# Minibinder edits against a bacterial VapC toxin

The target is a bacterial VapC family toxin from a type II toxin-antitoxin system.

Target sequence: MGMNIVLDTNAVLYFLAGRLVDPLPLADYYISVITEIELLSYPLLNKDEETEIIAFLNDVTVLDLTKDVKKSAIYFRRHYRLKLPDALIVATAYSLKATLFTNDIKLLNIAELQVQGLVLKVES

Starting binder sequence: DEELEEELEEAADRLVEALRTRDLEEYAEAFREFVEVARRLEERQGGSGRSHRLQYRYFLRRGRELLSQ

Structure prediction before any mutation:
């Protein structure tokens, strides 16, 4: 049975920036449409960065918001006091029964979801 | 295909070890094997969202970094 992983926006940014110590495991990778929007809407995005993001988007599955995702996002936002983008991303992972990759402490504590942190390179 | 996925993970493990030891010849050999297995896996499974593409991007980047040292 293949593993399904949702990356939150910062996890994608860490990957694109070469900040991950280890390669991502063999799995099926997904992001929320919220993450796609956040990546492409950065106001100082240059052409090389945009090209890299578009290439990345071709290597993952981008999931739209569904009625079920909206219901779950309302639950997670209320119960964990999440910002709206985080609630939508968590709800997307929950709906897919996927593991969420994130370094956000609030998200790592969500009991209803399989959540895993990423080991990052030391800045220097 | 379980056999190809195992071969891919074996090649990935060789790449990780070659990074730790800074063994450029081993890295090049393991990367060539990784690419060949990934190509075969792509032909069998098809479609998007496959982790071998993200692994390929990672190892390509790390290989370039290793060569520049």
């Amino acid at each position: 049975m293949g593993m399904n992983i949702v990356l939150d926006t910062n996890a994608v940014l860490y990957f694109l920036a070469g900040r991950l110590v280890d390669p991502l495991p063999l799995a099926d990778y997904y992001i929320s449409v919220i993450t796609e929007i956040e990546l492409l809407s950065y106001p100082l995005l240059n052409k090389d960065e945009e090209t890299e993001i578009i290439a990345f988007l071709n290597d993952v599955t981008v999931l739209d918001l569904t009625k079920d995702v909206k219901k779950s996002a309302i639950y997670f936002r209320r119960h964990y006091r999440l910002k709206l983008p985080d609630a939508l991303i968590v709800a997307t992972a929950y709906s897919l029964k996927a593991t969420l990759f994130t370094n956000d402490i609030k998200l790592l504590n969500i009991a209803e979801l399989q959540v895993q942190g990423l080991v990052l390179k030391v800045e220097s | 295909d379980e056999e190809l996925e195992e071969e891919l993970e074996e090649a990935a493990d060789r790449l990780v070890e070659a990074l730790r030891t800074r063994d450029l010849e081993e890295y090049a050999e393991a990367f060539r094997e990784f690419v060949e297995v990934a190509r075969r896996l792509e032909e069998r499974q098809g479609g998007s969202g496959r982790s071998h593409r993200l692994q390929y991007r990672y190892f390509l980047r790390r290989g370039r970094e290793l060569l520049s040292q």

Every structure and effect described here comes from a computed prediction of the interface, not from measurement.

## Helix 3 and its neighbors along the target's loops

The first variant makes the edit Q55E in the binder's helix 3, where the glutamine hydrogen-bonds to the backbone of target L24. It underperforms the starting design in silico, and no reliable binding mode emerges. Glutamate has no side-chain hydrogen to donate, so it probably puts a negative charge where the target's backbone needs a donor.

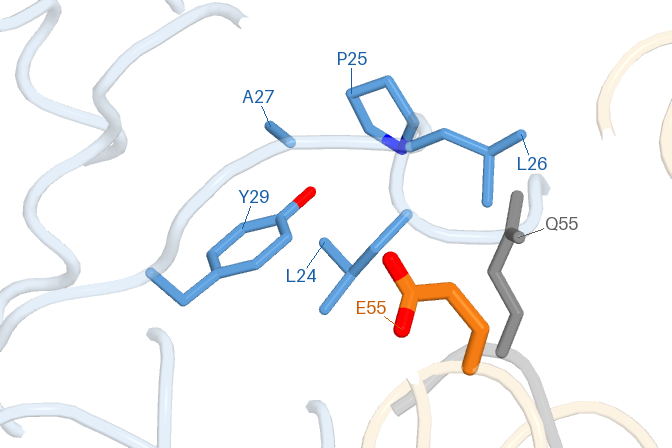
Q55E near target L24, P25 and L26, with the old side chain in gray, the new one in orange and the target's residues in blue. Here and below, any dashes link polar atoms that lie close in one sampled model; only those that persist from model to model count as bonds in the text.

Q55N shortens the same side chain, the partner of target L24, by one carbon. Predicted affinity is about unchanged, so the starting design remains the best design so far. Asparagine keeps the hydrogen bond and rests against target P23 and L24, with small shifts in contacts elsewhere. Together, the two variants suggest that the neutral amide matters more here than its reach.

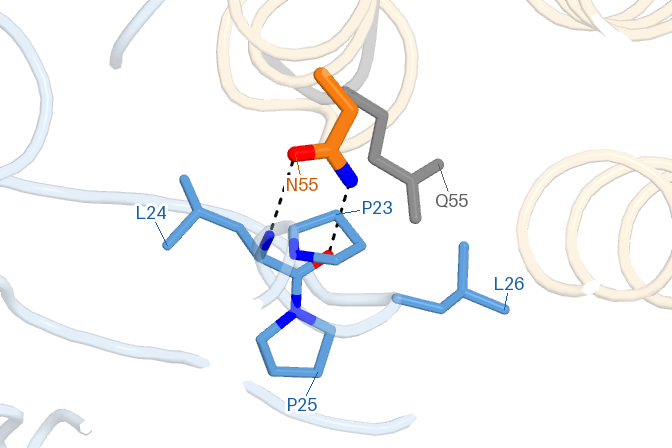
Q55N beside target P23, L24, P25 and L26.

Farther along helix 3, E65D changes a glutamate that forms a salt bridge with target K121. The variant is expected to be a weaker binder, and its position on the target is uncertain. The charge is the same, so the cost may come from aspartate's shorter reach or its poorer fit in a helix.

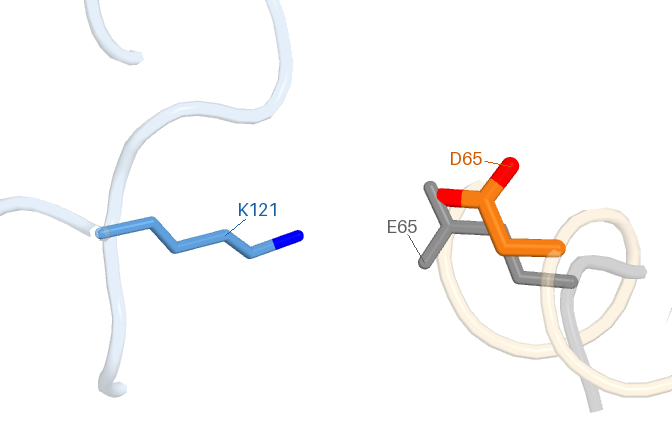
E65D and target K121.

The next variant combines L8K, E9D, R57F and E65W. Binder L8 and E9, in helix 1, lie against target L26; R57 touches target F15 and A55 and pairs with D59; and E65 pairs with target K121. The set is predicted to destabilize the complex and yields no dependable structure. It removes two salt bridges and puts a charge at a hydrophobic contact, but the loss cannot be assigned to any one edit.

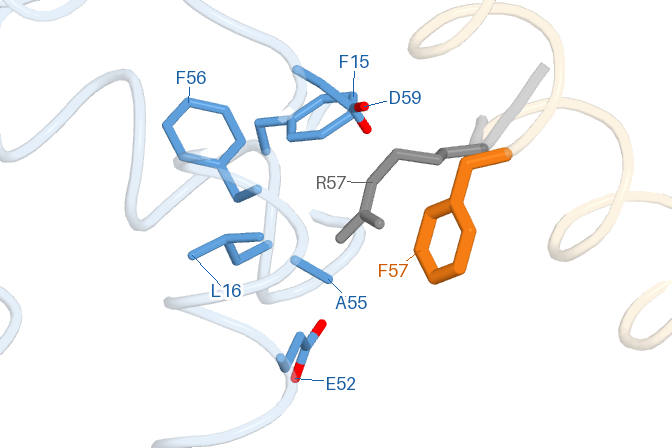
R57F near target F15, A55 and D59, with the variant laid onto the earlier design's pose.

F59M replaces a binder phenylalanine that sits against target P23. Predicted affinity is lower, and the binder has no well-defined placement. Aromatic rings stack well against proline, and flexible methionine probably offers a poorer surface despite being hydrophobic.

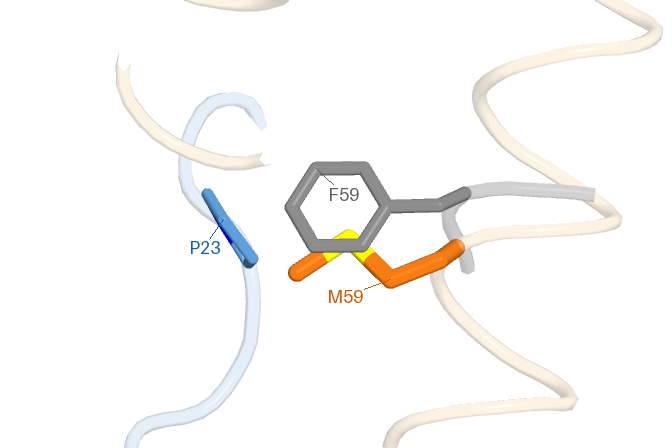
F59M next to target P23.

E5S, Q55N, F59Y and R62M come together in one variant. Binder E5 touches target L26, Q55 bonds to the target's L24 backbone, F59 meets target P23, and R62 lies near the like charge of target K121. This variant underperforms in silico, with no trustworthy arrangement of the two chains. Q55N is tolerated alone, which points toward the other three edits or the combination, without singling out a cause.

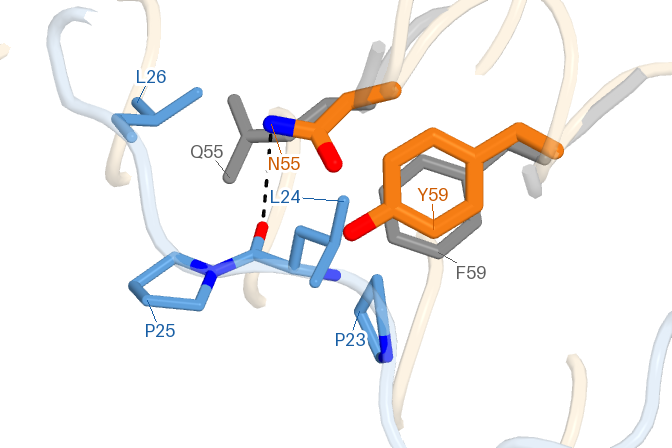
Q55N and F59Y along target P23, L24, P25 and L26.

## The hydrophobic patch and its rim

L54V alters the binder leucine that nestles among target F15, L24, Y29, F56 and V60. A weaker binder is expected, and the prediction does not settle on a bound position. Valine is shorter and branches close to the backbone, so it probably leaves this hydrophobic patch underfilled while also suiting the helix less well.

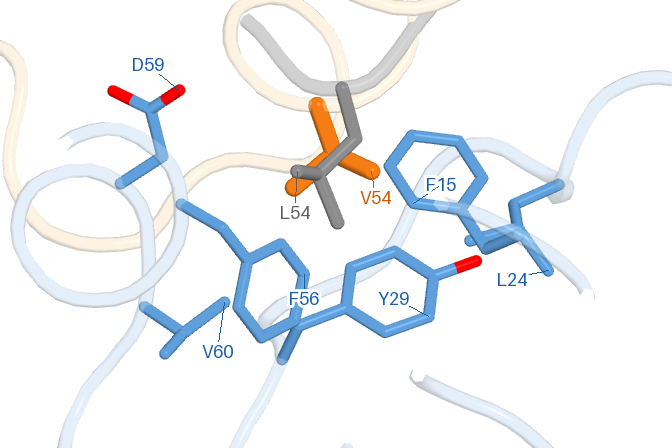
L54V among target F15, L24, Y29, F56 and V60.

One helical turn away, R57A trims the binder arginine that lies against target F15 and A55 and forms a salt bridge with D59. The variant performs about equally in silico and is not carried forward. Alanine only grazes target F15, while binder L54 shifts toward target D59 and away from L24 and V60. The salt bridge appears dispensable, perhaps because binder R53 also pairs with D59.

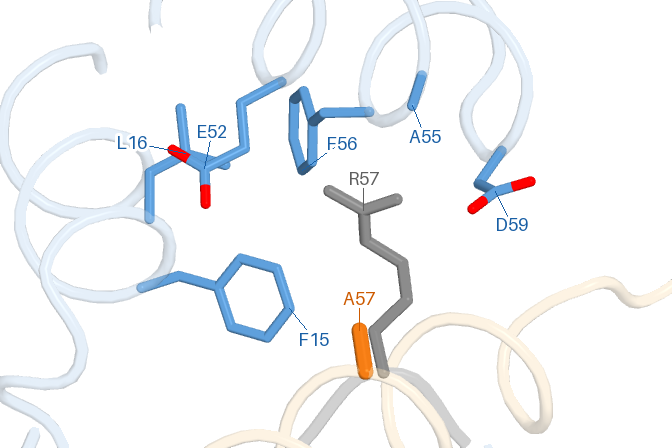
R57A near target F15, A55 and D59.

R57F, this time alone, puts an aromatic ring in place of the same arginine beside target F15, A55 and D59. The edit is predicted to destabilize the complex, leaving the binding mode unresolved. Since alanine is tolerated, the missing charge is an unlikely explanation. A rigid, bulky ring may not fit where a flexible arginine does.

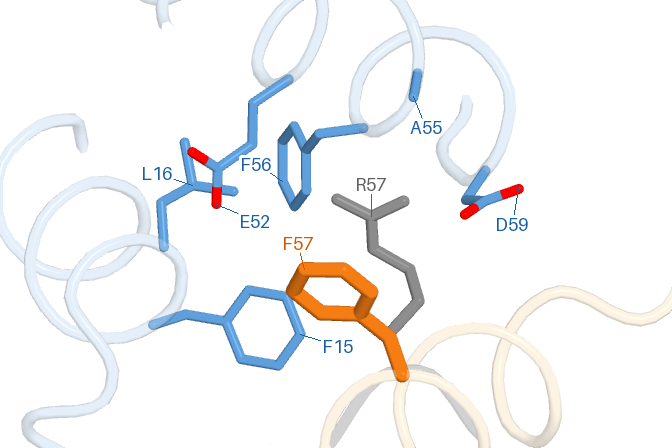
R57F beside target F15, F56 and D59, with the variant laid onto the earlier design's pose.

With R57N, a short polar side chain replaces the arginine and its contacts with target F15, A55 and D59. Predicted affinity is lower, and no convincing complex forms. Arginine and alanine both favor helices, whereas asparagine does so poorly and would bring a polar group close to target F15. Either feature could account for the result.

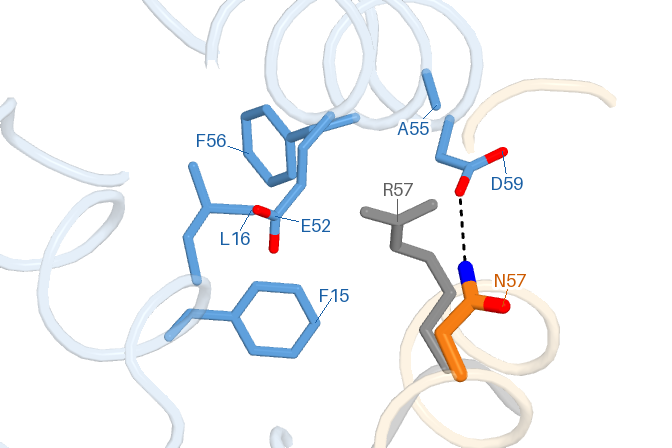
R57N near target F15, A55 and D59.

R61S edits the binder arginine that hydrogen-bonds to the backbone of target L16 and A17 and touches G18. The variant underperforms in silico and cannot be placed on the target with confidence. Those target residues end a helix, where exposed backbone carbonyls suit a positively charged donor. Serine is probably too short to reach them, and it lacks the charge.

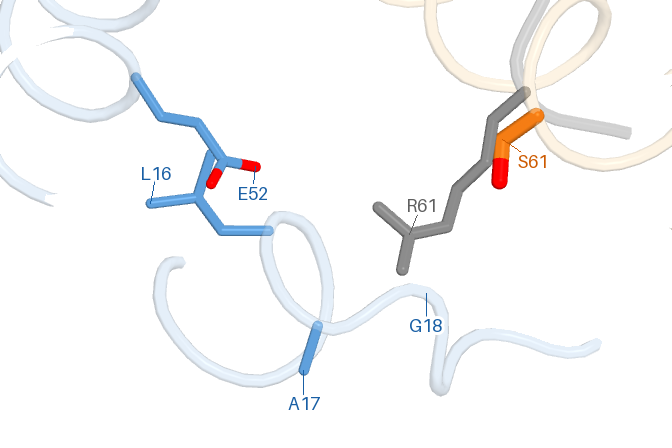
R61S near target L16, A17, G18 and E52.

## The binder's ends, the loop before helix 3 and the helix it leads into

D1L changes the binder's first residue, which has no lasting contact with the target. Predicted affinity is higher, and this variant becomes the best design so far. The leucine makes no lasting contact either, although binder R50 gains a hydrogen bond to the backbone of target V60. The contacts do not explain how so remote an edit helps.

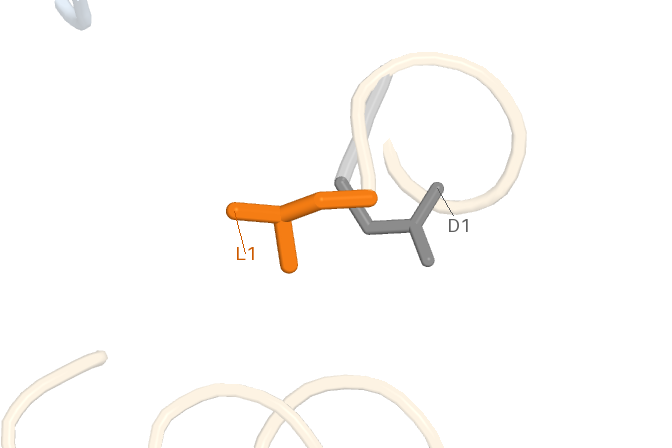
D1L, with no target residue close enough to be drawn.

On that background, S51K replaces a serine in the loop before helix 3 that rests against target L26 and A27. The variant is expected to be a much stronger binder and is now the best design so far. Lysine keeps both contacts and extends to target D28, and its backbone hydrogen-bonds to the backbone of A27. Binder Q55 also picks up target P25, while L8 loses target L26. The longer side chain probably seats the loop more firmly, and its positive charge suits the acidic D28, though no salt bridge is seen.

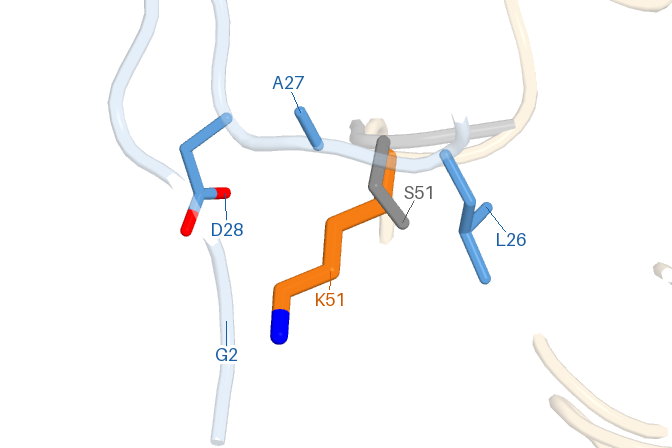
S51K alongside target L26, A27 and D28.

R57P returns to the binder arginine that touches target F15 and A55, pairs with D59 and now also bonds to the A55 backbone. It underperforms the best design so far by a wide margin in silico, with no credible bound structure. Proline lacks the backbone hydrogen that a helix needs, so it likely distorts helix 3 between L54 and Y58, both of which contact the target.

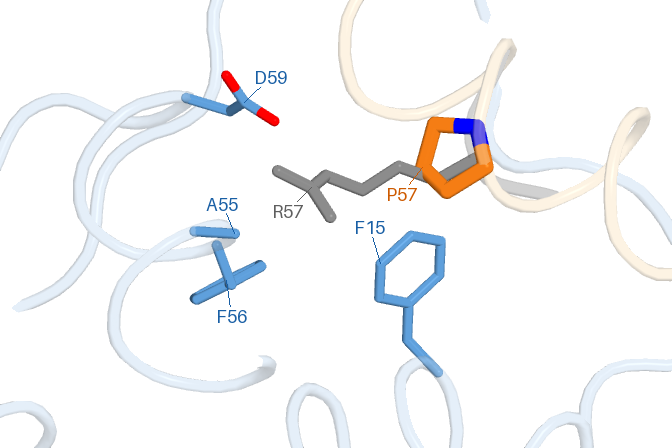
R57P near target F15, A55, F56 and D59.

Near the binder's C-terminus, S68A changes a serine with no persistent target contact. Predicted affinity stays about level, and the best design so far is retained. Alanine also stays clear of the target, consistent with a position that contributes little to the interface.

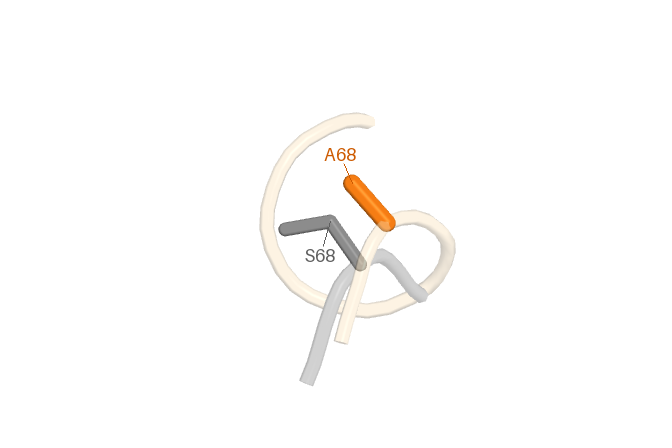
S68A, with no target residue near enough to be shown.

## Contacts from target L26 and D59 to K121

The next variant carries R50K, H52S, R62E and S68A. Binder R50 hydrogen-bonds to target T61 and the backbone of N58 and V60, and lies against D59. Binder H52 brushes target L26, R62 sits near the like-charged target K121, and S68 has no steady partner. The combination is predicted to stabilize the complex, and all four edits enter the best design so far.

Binder K50 keeps the arginine's contacts except the bond to target T61, S52 still only brushes target L26, and L8 regains its contact with L26. Binder E62 now forms a salt bridge with target K121. Turning repulsion into attraction is a plausible source of the gain, but no variant tests R62E alone, and only S68A is known to be about neutral by itself.

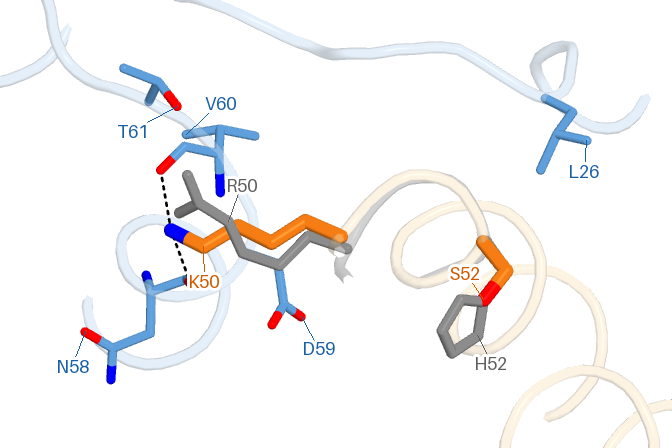
R50K and H52S near target L26, N58, D59, V60 and T61.

L8K, S52A, E62L and E65A are then applied together. Binder L8 lies against target L26, which S52 touches lightly; E62 pairs with target K121, which E65 now only skims. Predicted affinity is far lower, and the docking is unreliable. The variant removes both acidic residues near K121 and puts a charge at a hydrophobic contact with L26. Either could hurt, but their effects cannot be separated.

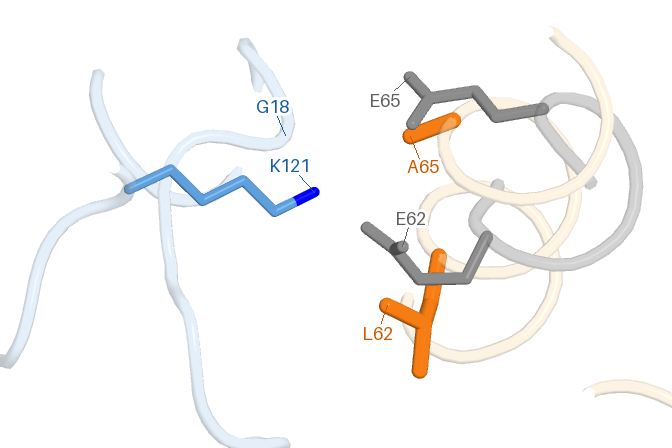
E62L and E65A near target G18 and K121.

Another variant combines K51H, R53E, E62R and E65I. Binder K51 runs along target L26, A27 and D28, R53 and E62 form salt bridges with target D59 and K121 respectively, and E65 makes slight contact with K121. A much weaker binder is expected, and no clear bound arrangement appears. Two attractive pairs become like-charge pairs, and the lysine at position 51 is lost. Charge mismatch is a likely contributor, though no edit is isolated.

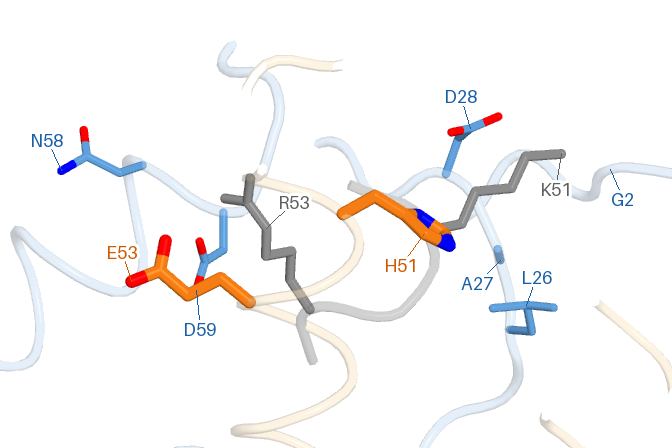
K51H and R53E near target A27, D28 and D59, with the variant laid onto the earlier design's pose.

## What this target wants from a binder

The best design overall carries D1L, R50K, S51K, H52S, R62E and S68A. It far outperforms the starting design in silico, and its interface is predicted with confidence.

Final binder sequence: LEELEEELEEAADRLVEALRTRDLEEYAEAFREFVEVARRLEERQGGSGKKSRLQYRYFLREGRELLAQ

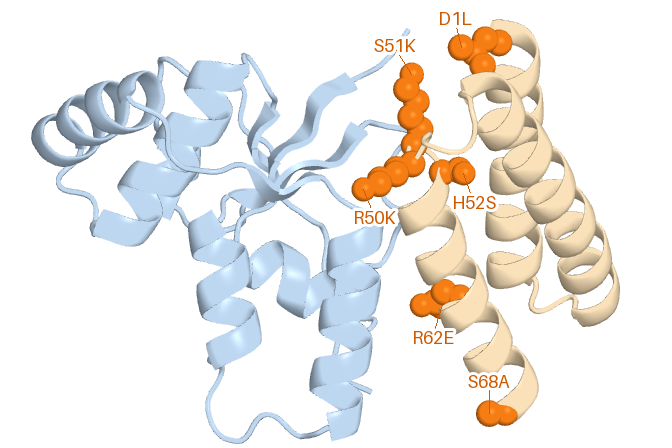
The whole final complex, with the target in pale blue, the binder in pale orange and the side chains that differ from the start as orange spheres.

The predictions favor an intact helix 3 with leucine at binder position 54, filling the patch formed by target F15, L24, Y29, F56 and V60. They also favor phenylalanine at 59 against target P23. Binder Y58 contacts target V21, D22 and P23, and E5, L8 and V16 cover target L26 and P23, but none of these is tested alone.

The target's exposed backbone calls for hydrogen-bond donors: a neutral amide at binder position 55 for target L24, and a long arginine at 61 for target L16 and A17. In the binder's loop, lysine at 51, beside target L26 to D28, gives the largest predicted gain from a single edit. The favored charge pattern places positive residues at binder positions 50 and 53 near target D59, and glutamate at 62 near target K121, although that evidence comes from combined edits.

The predictions argue against shortening binder L54, R61 or E65, replacing F59 with methionine, or putting an acid at 55. Position 57 accepts arginine or alanine, but fares worse with phenylalanine or asparagine and far worse with proline. Like charges facing target D59 or K121 are probably best avoided as well.